# Editing a nanobody against a cupredoxin domain

Our target is a cupredoxin domain-containing protein from Dokdonella sp.

Target sequence: MRGFVLLSLACSLVFFTWASNATAATYIVTANPDITFTPQVITIRQNDRIRFENAGGLHNVIADDGSFACGFNCNTNTSPSDRPWSYTIAFTRVGAFGYFCEQHGDLTTGMRGTVIVLDNVFFDGFDGAPTTAALQR

Starting nanobody, numbered sequentially along the chain: EVQLVESGGGLVQPGGSLRLSCAASGFTLSFRAMSWVRQAPGKGLEWIGRIWSGGTTDYNPSLKSLVTISRDNSKNTLYLQMNSLRAEDTATYYCARGAGYSPGGLAIWGQGTTVTVSS

Modelled complex:
């Protein structure tokens, strides 16, 4: 006569979610007819890339630290150009990297932008994982 | 350290010619736009001209017939040739890094070299 009571143990699995983006991303910064770079300040991860594009006007892009200079080209003629040029630059060091257009700016004033490069936080889940990037500011 | 050092100034007679030099150190001169600027005694800054990375030159229209900008990339040196000099060309002459659309666009300057045109 009767009966087996089956106790089902509900195992709640807490899935460890992690955002994996191992592939370098490319972001666009435009040089514009209104003598601006858009966005003027951009934050990227280490090893991400910026594609600088001329959206109109006579422009080039010159790094404050001399790490790149591009206009007609990035080597023999870095002069400002009104062609719809496009140049992709990898940012491999953490820090803040200023740049400007020689036509409309310099090291300190005028047509300028900044790339902010942050540590890659994808490995923080092992030791010293930053739960927020905002705490690094 | 980024530096610009002008030389070749001095006393010259009216109608004479003079070549000024600007030695650059701490950067490759041919990768940047470079300008010549002058200041006559008691006057404001006057932009003379520029040379772009690609070698194209632009001049102040009032000075264009009197001046030539050139460079020697092997010496990392910029030049200003001046001809048919007159008393009003008496000034301190500067080289500066930048296109020179405004004085604020010229963040790196040499100390200047003085040219005196006098009979």
């Amino acid at each position: 006569m009767r009966g087996f009571v089956l106790l089902s143990l509900a195992c709640s699995l807490v899935f460890f979610t992690w955002a994996s983006n191992a592939t370098a991303a490319t972001y666009i910064v435009t040089a514009n007819p209104d003598i601006t770079f858009t966005p003027q300040v951009i934050t990227i991860r280490q090893n991400d890339r910026i594609r600088f594009e001329n959206a109109g006007g006579l422009h080039n892009v010159i790094a404050d630290d001399g790490s790149f200079a591009c206009g007609f080209n990035c080597n023999t003629n870095t002069s400002p150009s009104d062609r719809p040029w496009s140049y992709t630059i990898a940012f491999t060091r953490v820090g803040a990297f200023g740049y400007f257009c020689e036509q409309h700016g310099d090291l300190t004033t005028g047509m300028r932008g900044t790339v902010i490069v942050l540590d890659n936080v994808f490995f923080d889940g092992f030791d010293g994982a930053p739960t927020t990037a905002a705490l690094q500011r | 350290e980024v530096q610009l050092v002008e030389s070749g100034g001095g006393l010259v007679q009216p109608g004479g010619s003079l070549r000024l030099s600007c030695a650059a150190s701490g950067f490759t001169l041919s990768f940047r736009a470079m300008s010549w600027v002058r200041q006559a005694p008691g006057k404001g800054l006057e932009w003379i001209g520029r040379i772009w990375s690609g070698g194209t030159t632009d001049y102040n229209p009032s000075l264009k017939s009197l001046v030539t900008i050139s460079r020697d990339n092997s010496k990392n040196t910029l030049y200003l040739q001046m001809n048919s000099l007159r008393a009003e060309d008496t000034a301190t002459y500067y080289c500066a890094r930048g296109a020179g659309y405004s004085p604020g666009g010229l963040a790196i300057w040499g100390q200047g070299t003085t040219v005196t045109v006098s009979s």

Every structure and every change in binding here is a computed prediction, and none is measured in the lab.

## Trial 1: R32→Y

We begin in the binder's first recognition loop, CDR1, where R32 only grazes target I62, F100 and E102. R32→Y gives a far worse predicted binder than the starting design, our current lead. The variant cannot be placed on the target with confidence. Such faint contacts hardly explain the loss, though a positive charge near acidic E102 may matter.

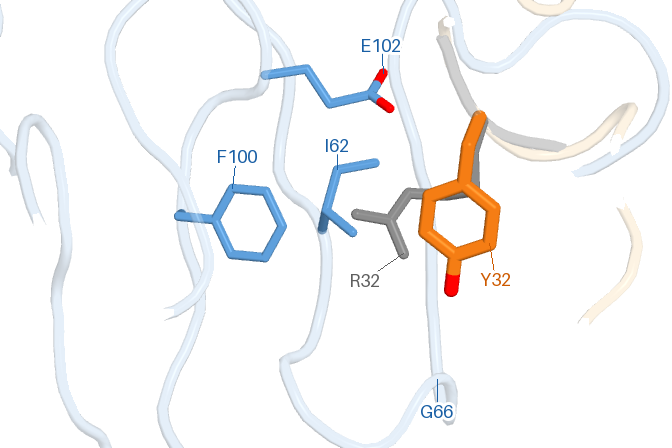
R32→Y is overlaid on the lead's pose near target I62, F100 and E102, with the old side chain gray, the new one orange and target residues blue. These views use one predicted model apiece and draw its polar contacts as dashes; some don't hold up in repeat predictions, and the text doesn't count them.

## Trial 2: S53→G

Now we turn to CDR2. Binder S53 rests against target T78 and hydrogen-bonds to its side chain and backbone, while its own backbone bonds to target S79. Per the model, S53→G probably impairs recognition of the target, so we keep serine. No reliable pose emerges, and the likely cost is the hydroxyl that bonds to T78.

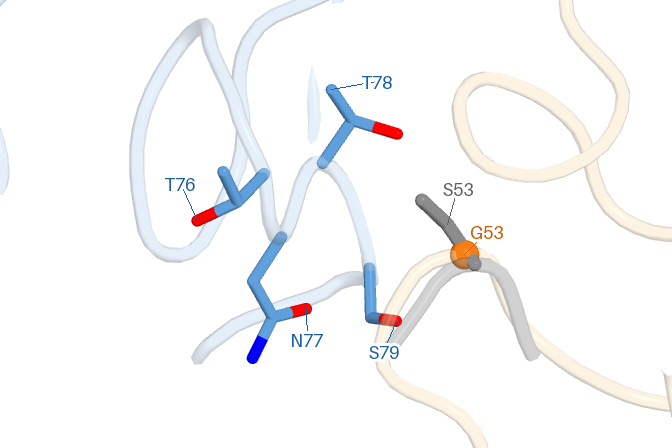
S53→G is shown beside target T76, N77, T78 and S79.

## Trial 3: R97→S/Y101→D

Both edits lie in CDR3. Binder R97 has no consistent target contact, while Y101 lies against target Q103 and hydrogen-bonds to it. We examine predicted binding for R97→S/Y101→D, and the result is a large loss relative to the current lead. The binder's placement becomes uncertain. Losing the ring or making the loop more negative could be responsible, but we cannot separate the edits.

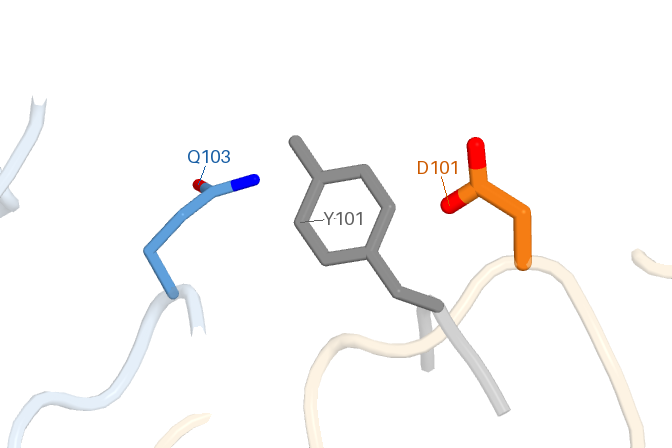
Y101→D is shown beside target Q103.

## Trial 4: L106→G/I108→E

Further along CDR3, neither binder L106 nor I108 keeps a steady contact with the target. For L106→G/I108→E, predicted affinity falls steeply relative to the current lead. There is no trustworthy complex, and direct contacts offer no explanation. Perhaps one or both of these hydrophobic side chains support the loop's shape.

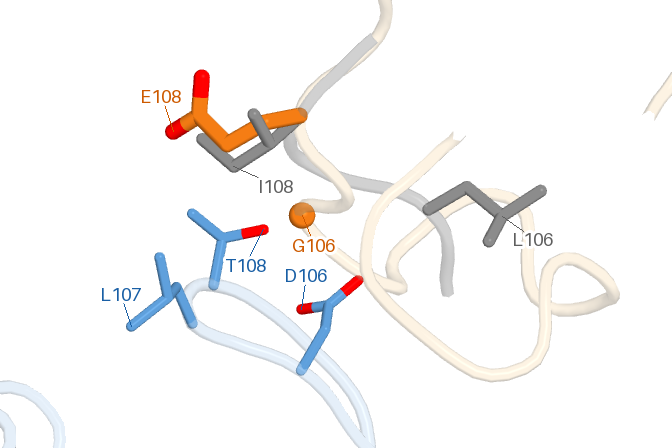
L106→G/I108→E is overlaid on the lead's pose near target D106, L107 and T108.

## Trial 5: A33→S/W52→L

In CDR1, the backbone of binder A33 hydrogen-bonds to target E102. In CDR2, binder W52 presses against target P80 and E102. Note that A33→S/W52→L greatly weakens predicted affinity. The model finds no convincing arrangement. Leucine may be too small to replace tryptophan's broad ring, although the serine could also contribute.

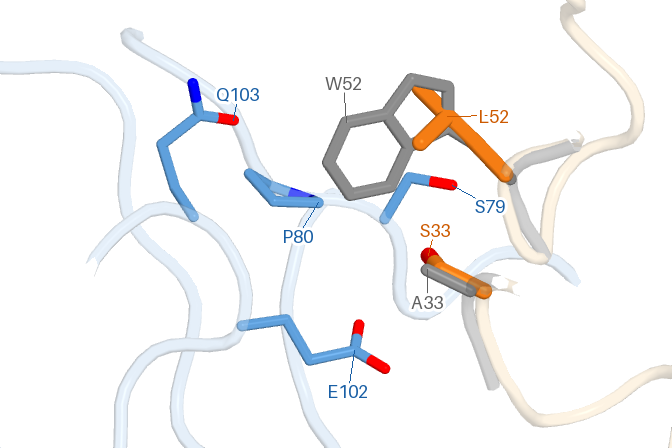
A33→S/W52→L is overlaid on the lead's pose near target P80, E102 and Q103.

## Trial 6: G54→Y

Binder G54, in CDR2, hydrogen-bonds through its backbone to target N77 and S79. On this prediction, G54→Y would make binding much weaker. We get no dependable pose. Glycine permits close approach and unusual backbone angles, and a bulky tyrosine plausibly interferes with either.

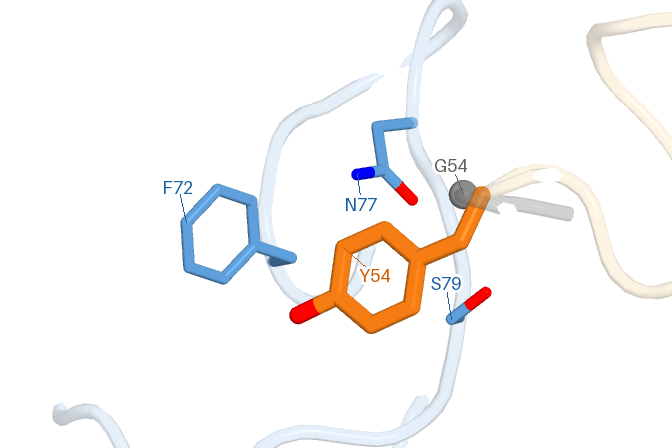
G54→Y is shown beside target F72, N77 and S79.

## Trial 7: A33→Y/R97→Y

Here tyrosines replace binder A33, whose backbone bonds to target E102, and binder R97, which has no regular target partner. A33→Y/R97→Y makes a far worse binder in the model. Its position on the target is unresolved. A ring at 33 might crowd the backbone bond, or R97 might help organize CDR3.

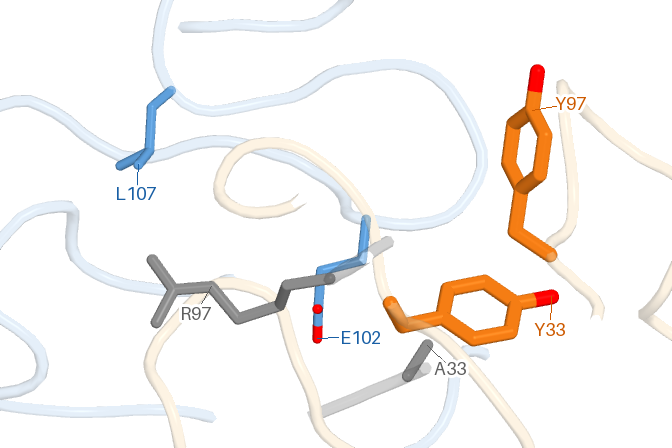
A33→Y/R97→Y is shown with target E102 and L107.

## Trial 8: G105→A

The binder's G105, in CDR3, just brushes target D106. Per the model, G105→A probably impairs recognition severely, so the starting design remains the current lead. No clear binding mode appears. That slight contact does not account for the result, but the loop may need glycine's flexibility or lack room for a methyl group.

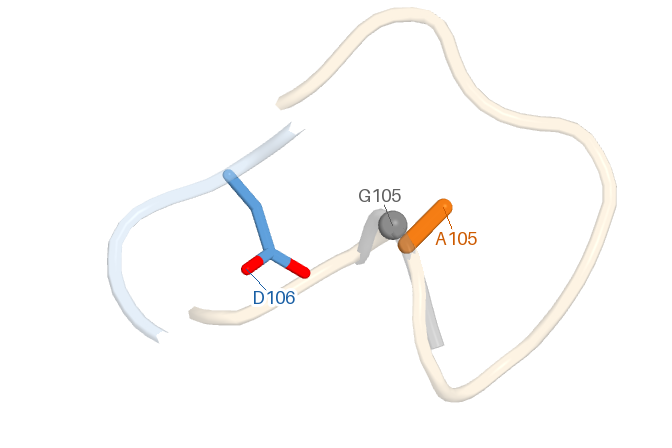
Binder G105→A is overlaid on the lead's pose near target D106.

## Trial 9: Y101→L

We return to binder Y101 in CDR3, which leans on target Q103 and hydrogen-bonds to it. We examine predicted binding for Y101→L, and the result is a large gain over the current lead.

L101 settles against different neighbors, target H104 and G105. A compact, branched hydrophobic side chain probably fits this stretch of loop better, enough to outweigh the lost hydrogen bond. We carry L101 forward.

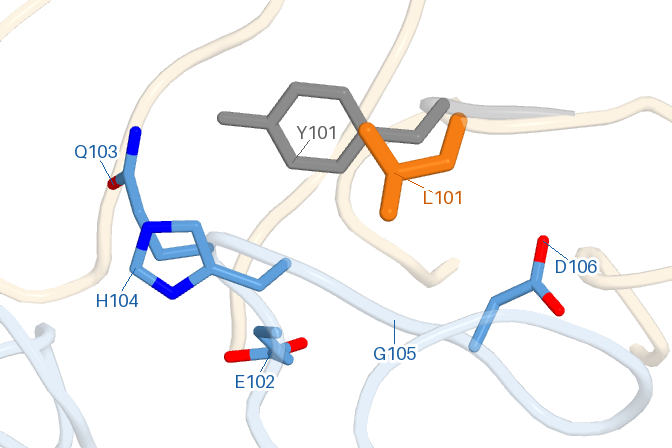
Y101→L is shown near target Q103, H104 and G105, with the old binder overlaid on the new pose.

## Trial 10: G54→S/S102→A

Binder G54 still makes its backbone bonds to target N77 and S79. In CDR3, binder S102 hydrogen-bonds to target D106 through both backbone and side chain. For G54→S/S102→A, modelled affinity falls sharply relative to the current lead.

The variant has no reliable placement. Serine may disturb the close fit at 54, and alanine lacks the hydroxyl that suits D106's carboxylate. Either or both could be responsible.

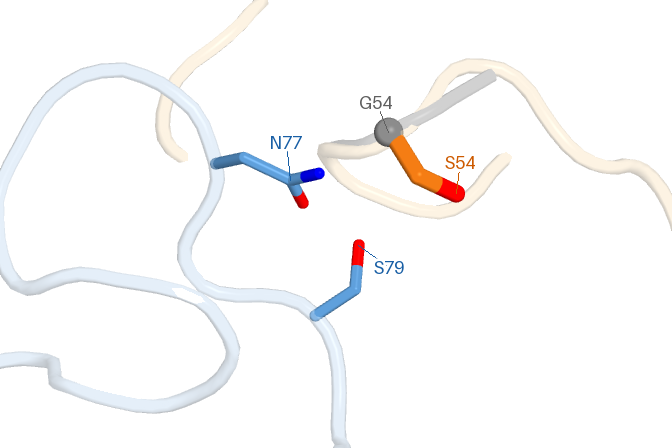
G54→S is overlaid on the lead's pose near target N77 and S79.

## Trial 11: F31→R/G104→T

Binder F31, in CDR1, lies against target N75 and T76, and its backbone bonds to target T78. Binder G104, in CDR3, skims target T108. Note that F31→R/G104→T improves predicted affinity, so both edits join the current lead.

R31 keeps the bond to T78 and adds hydrogen bonds to the backbone of target C74 and N75. Next door, binder R32 now packs against target I62 and forms a salt bridge with target E102. Binder T104 still hardly meets T108. Arginine's long reach and hydrogen-bond donors suit exposed backbone carbonyls, which offers a plausible explanation, but neither edit is tested alone.

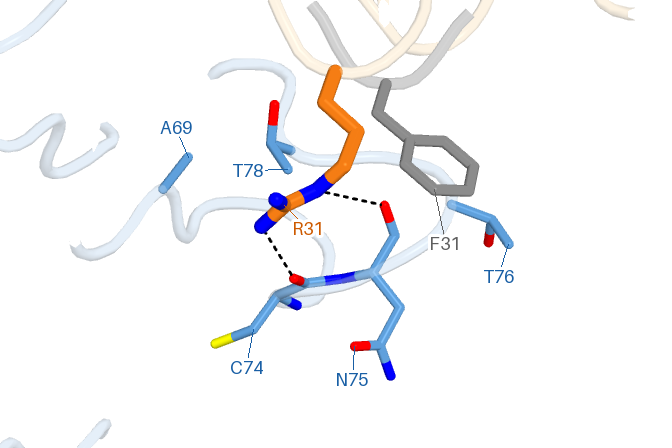
F31→R is shown beside target C74, N75, T76 and T78.

## Trial 12: R31→N

Binder R31 reaches the backbone of target C74 and N75, and asparagine is a shorter, neutral hydrogen-bond donor. On this prediction, R31→N would make binding weaker, so arginine stays.

N31 retains only its backbone bond to target T78, and binder R32 loses its packing and salt bridge. New bonds from binder S53 to the backbone of target T76, and from binder S102's backbone to target D106, apparently do not compensate. Length, charge or both seem to matter at 31.

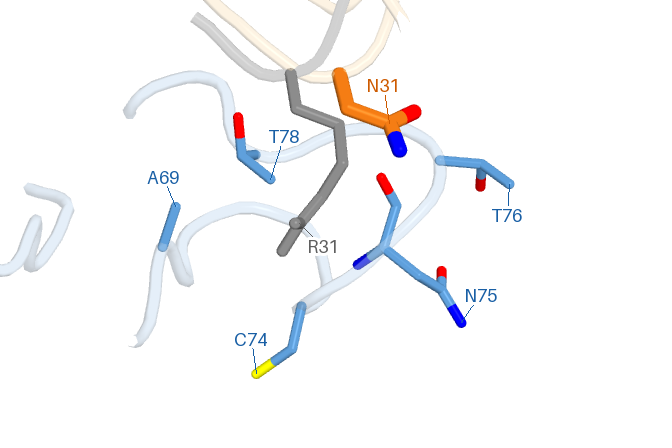
R31→N is shown beside target C74, N75, T76 and T78.

## Trial 13: W52→M

In the current lead, binder W52 covers target P80, E102 and Q103. W52→M yields a far worse predicted binder. The model cannot settle on a complex. Because this edit comes alone, it suggests that hydrophobicity is not enough here: a flexible methionine probably cannot reproduce the wide, flat face of tryptophan.

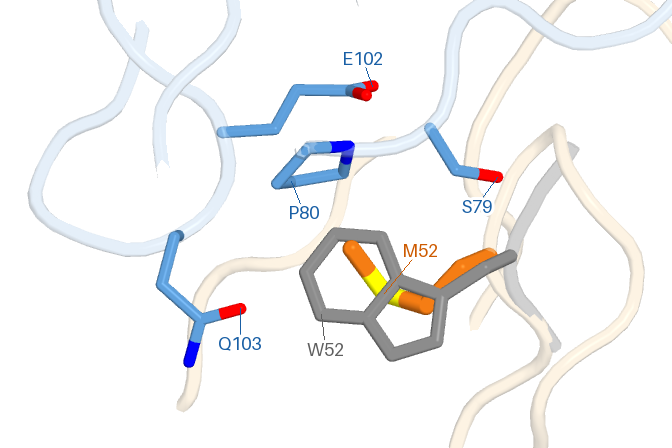
W52→M is overlaid on the lead's pose near target P80, E102 and Q103.

## Trial 14: R32→S

Binder R32 sits against target I62 and pairs its charge with target E102. Per the model, R32→S probably impairs recognition, and the current lead stands.

S32 makes only glancing contact with target T78 and E102, and binder W52 loses its packing against target Q103. Like the tyrosine we saw earlier, serine lacks a positive charge, which supports a role for the pairing with E102.

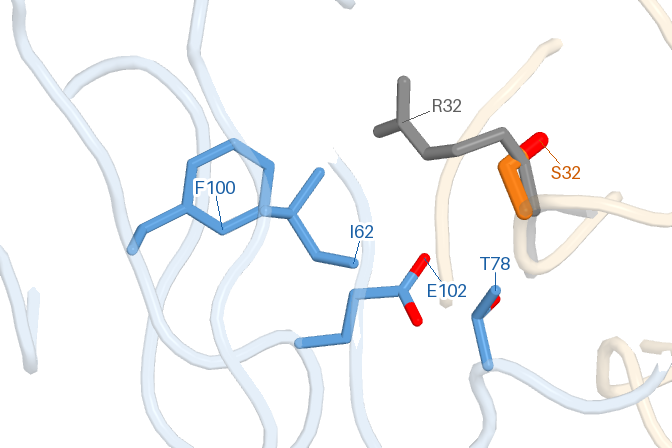
R32→S is shown beside target I62, T78, F100 and E102.

## Trial 15: A33→S/W52→F

Binder A33 offers its backbone to target E102, while binder W52 spans target P80, E102 and Q103. We examine predicted binding for A33→S/W52→F, and the result is a large loss relative to the current lead.

S33 bonds to E102 through its side chain instead, and F52 meets P80 and E102 but no longer Q103. Binder R31 loses its bond to target C74, and binder R32 loses its packing and salt bridge. The smaller ring, a serine competing for E102, or both may unsettle this network.

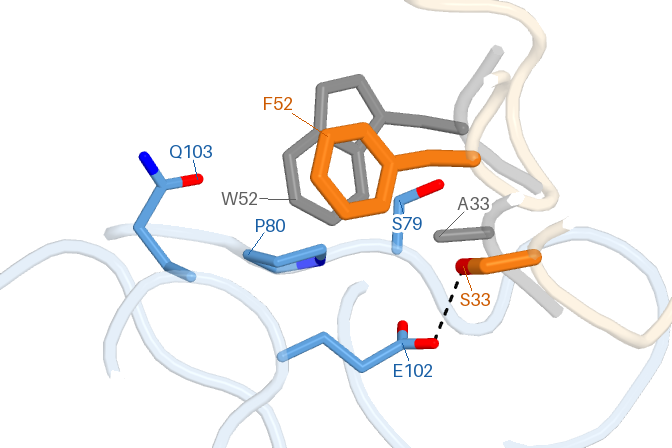
A33→S/W52→F is shown beside target S79, P80, E102 and Q103.

## What this target wants from a binder

The best design comes from trial 11 and carries F31→R/Y101→L/G104→T. It is predicted to bind far better than the start, with a confidently modelled interface.

Final sequence: EVQLVESGGGLVQPGGSLRLSCAASGFTLSRRAMSWVRQAPGKGLEWIGRIWSGGTTDYNPSLKSLVTISRDNSKNTLYLQMNSLRAEDTATYYCARGAGLSPTGLAIWGQGTTVTVSS

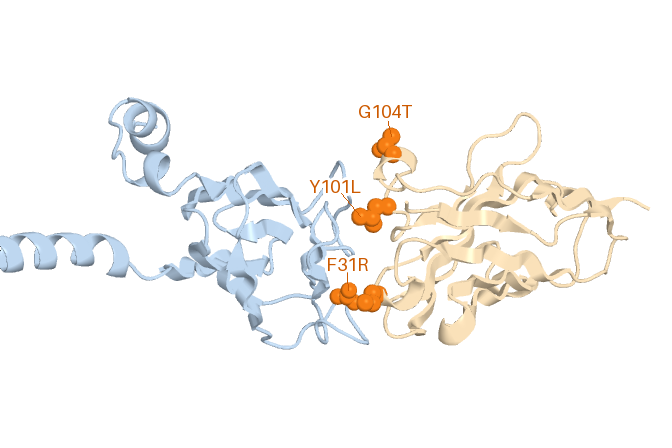
The final complex shows the target in pale blue and the binder in pale orange, with side chains that differ from the start as orange spheres.

The predictions favor a binder that engages two target loop stretches, C74 to P80 and E102 to D106. In CDR1, they favor long, positive side chains: R31 for the backbone of target C74 and N75, and R32 for target I62 and E102. Beside them, a small A33 presents its backbone to E102.

In CDR2, they favor the broad ring of W52 over target P80, E102 and Q103, the hydroxyl of S53 at target T78, and glycine at 54 beside target N77 and S79. In CDR3, they favor a compact, hydrophobic L101 against target H104 and G105, with S102 offering a hydroxyl to target D106.

The predictions argue against neutral replacements for the CDR1 arginines, a smaller side chain at binder 52, losing the hydroxyl at 53, and added bulk at 54 or 105. They also urge caution at binder R97, L106 and I108, although those change only in paired edits. A residue with little target contact is not necessarily free to change.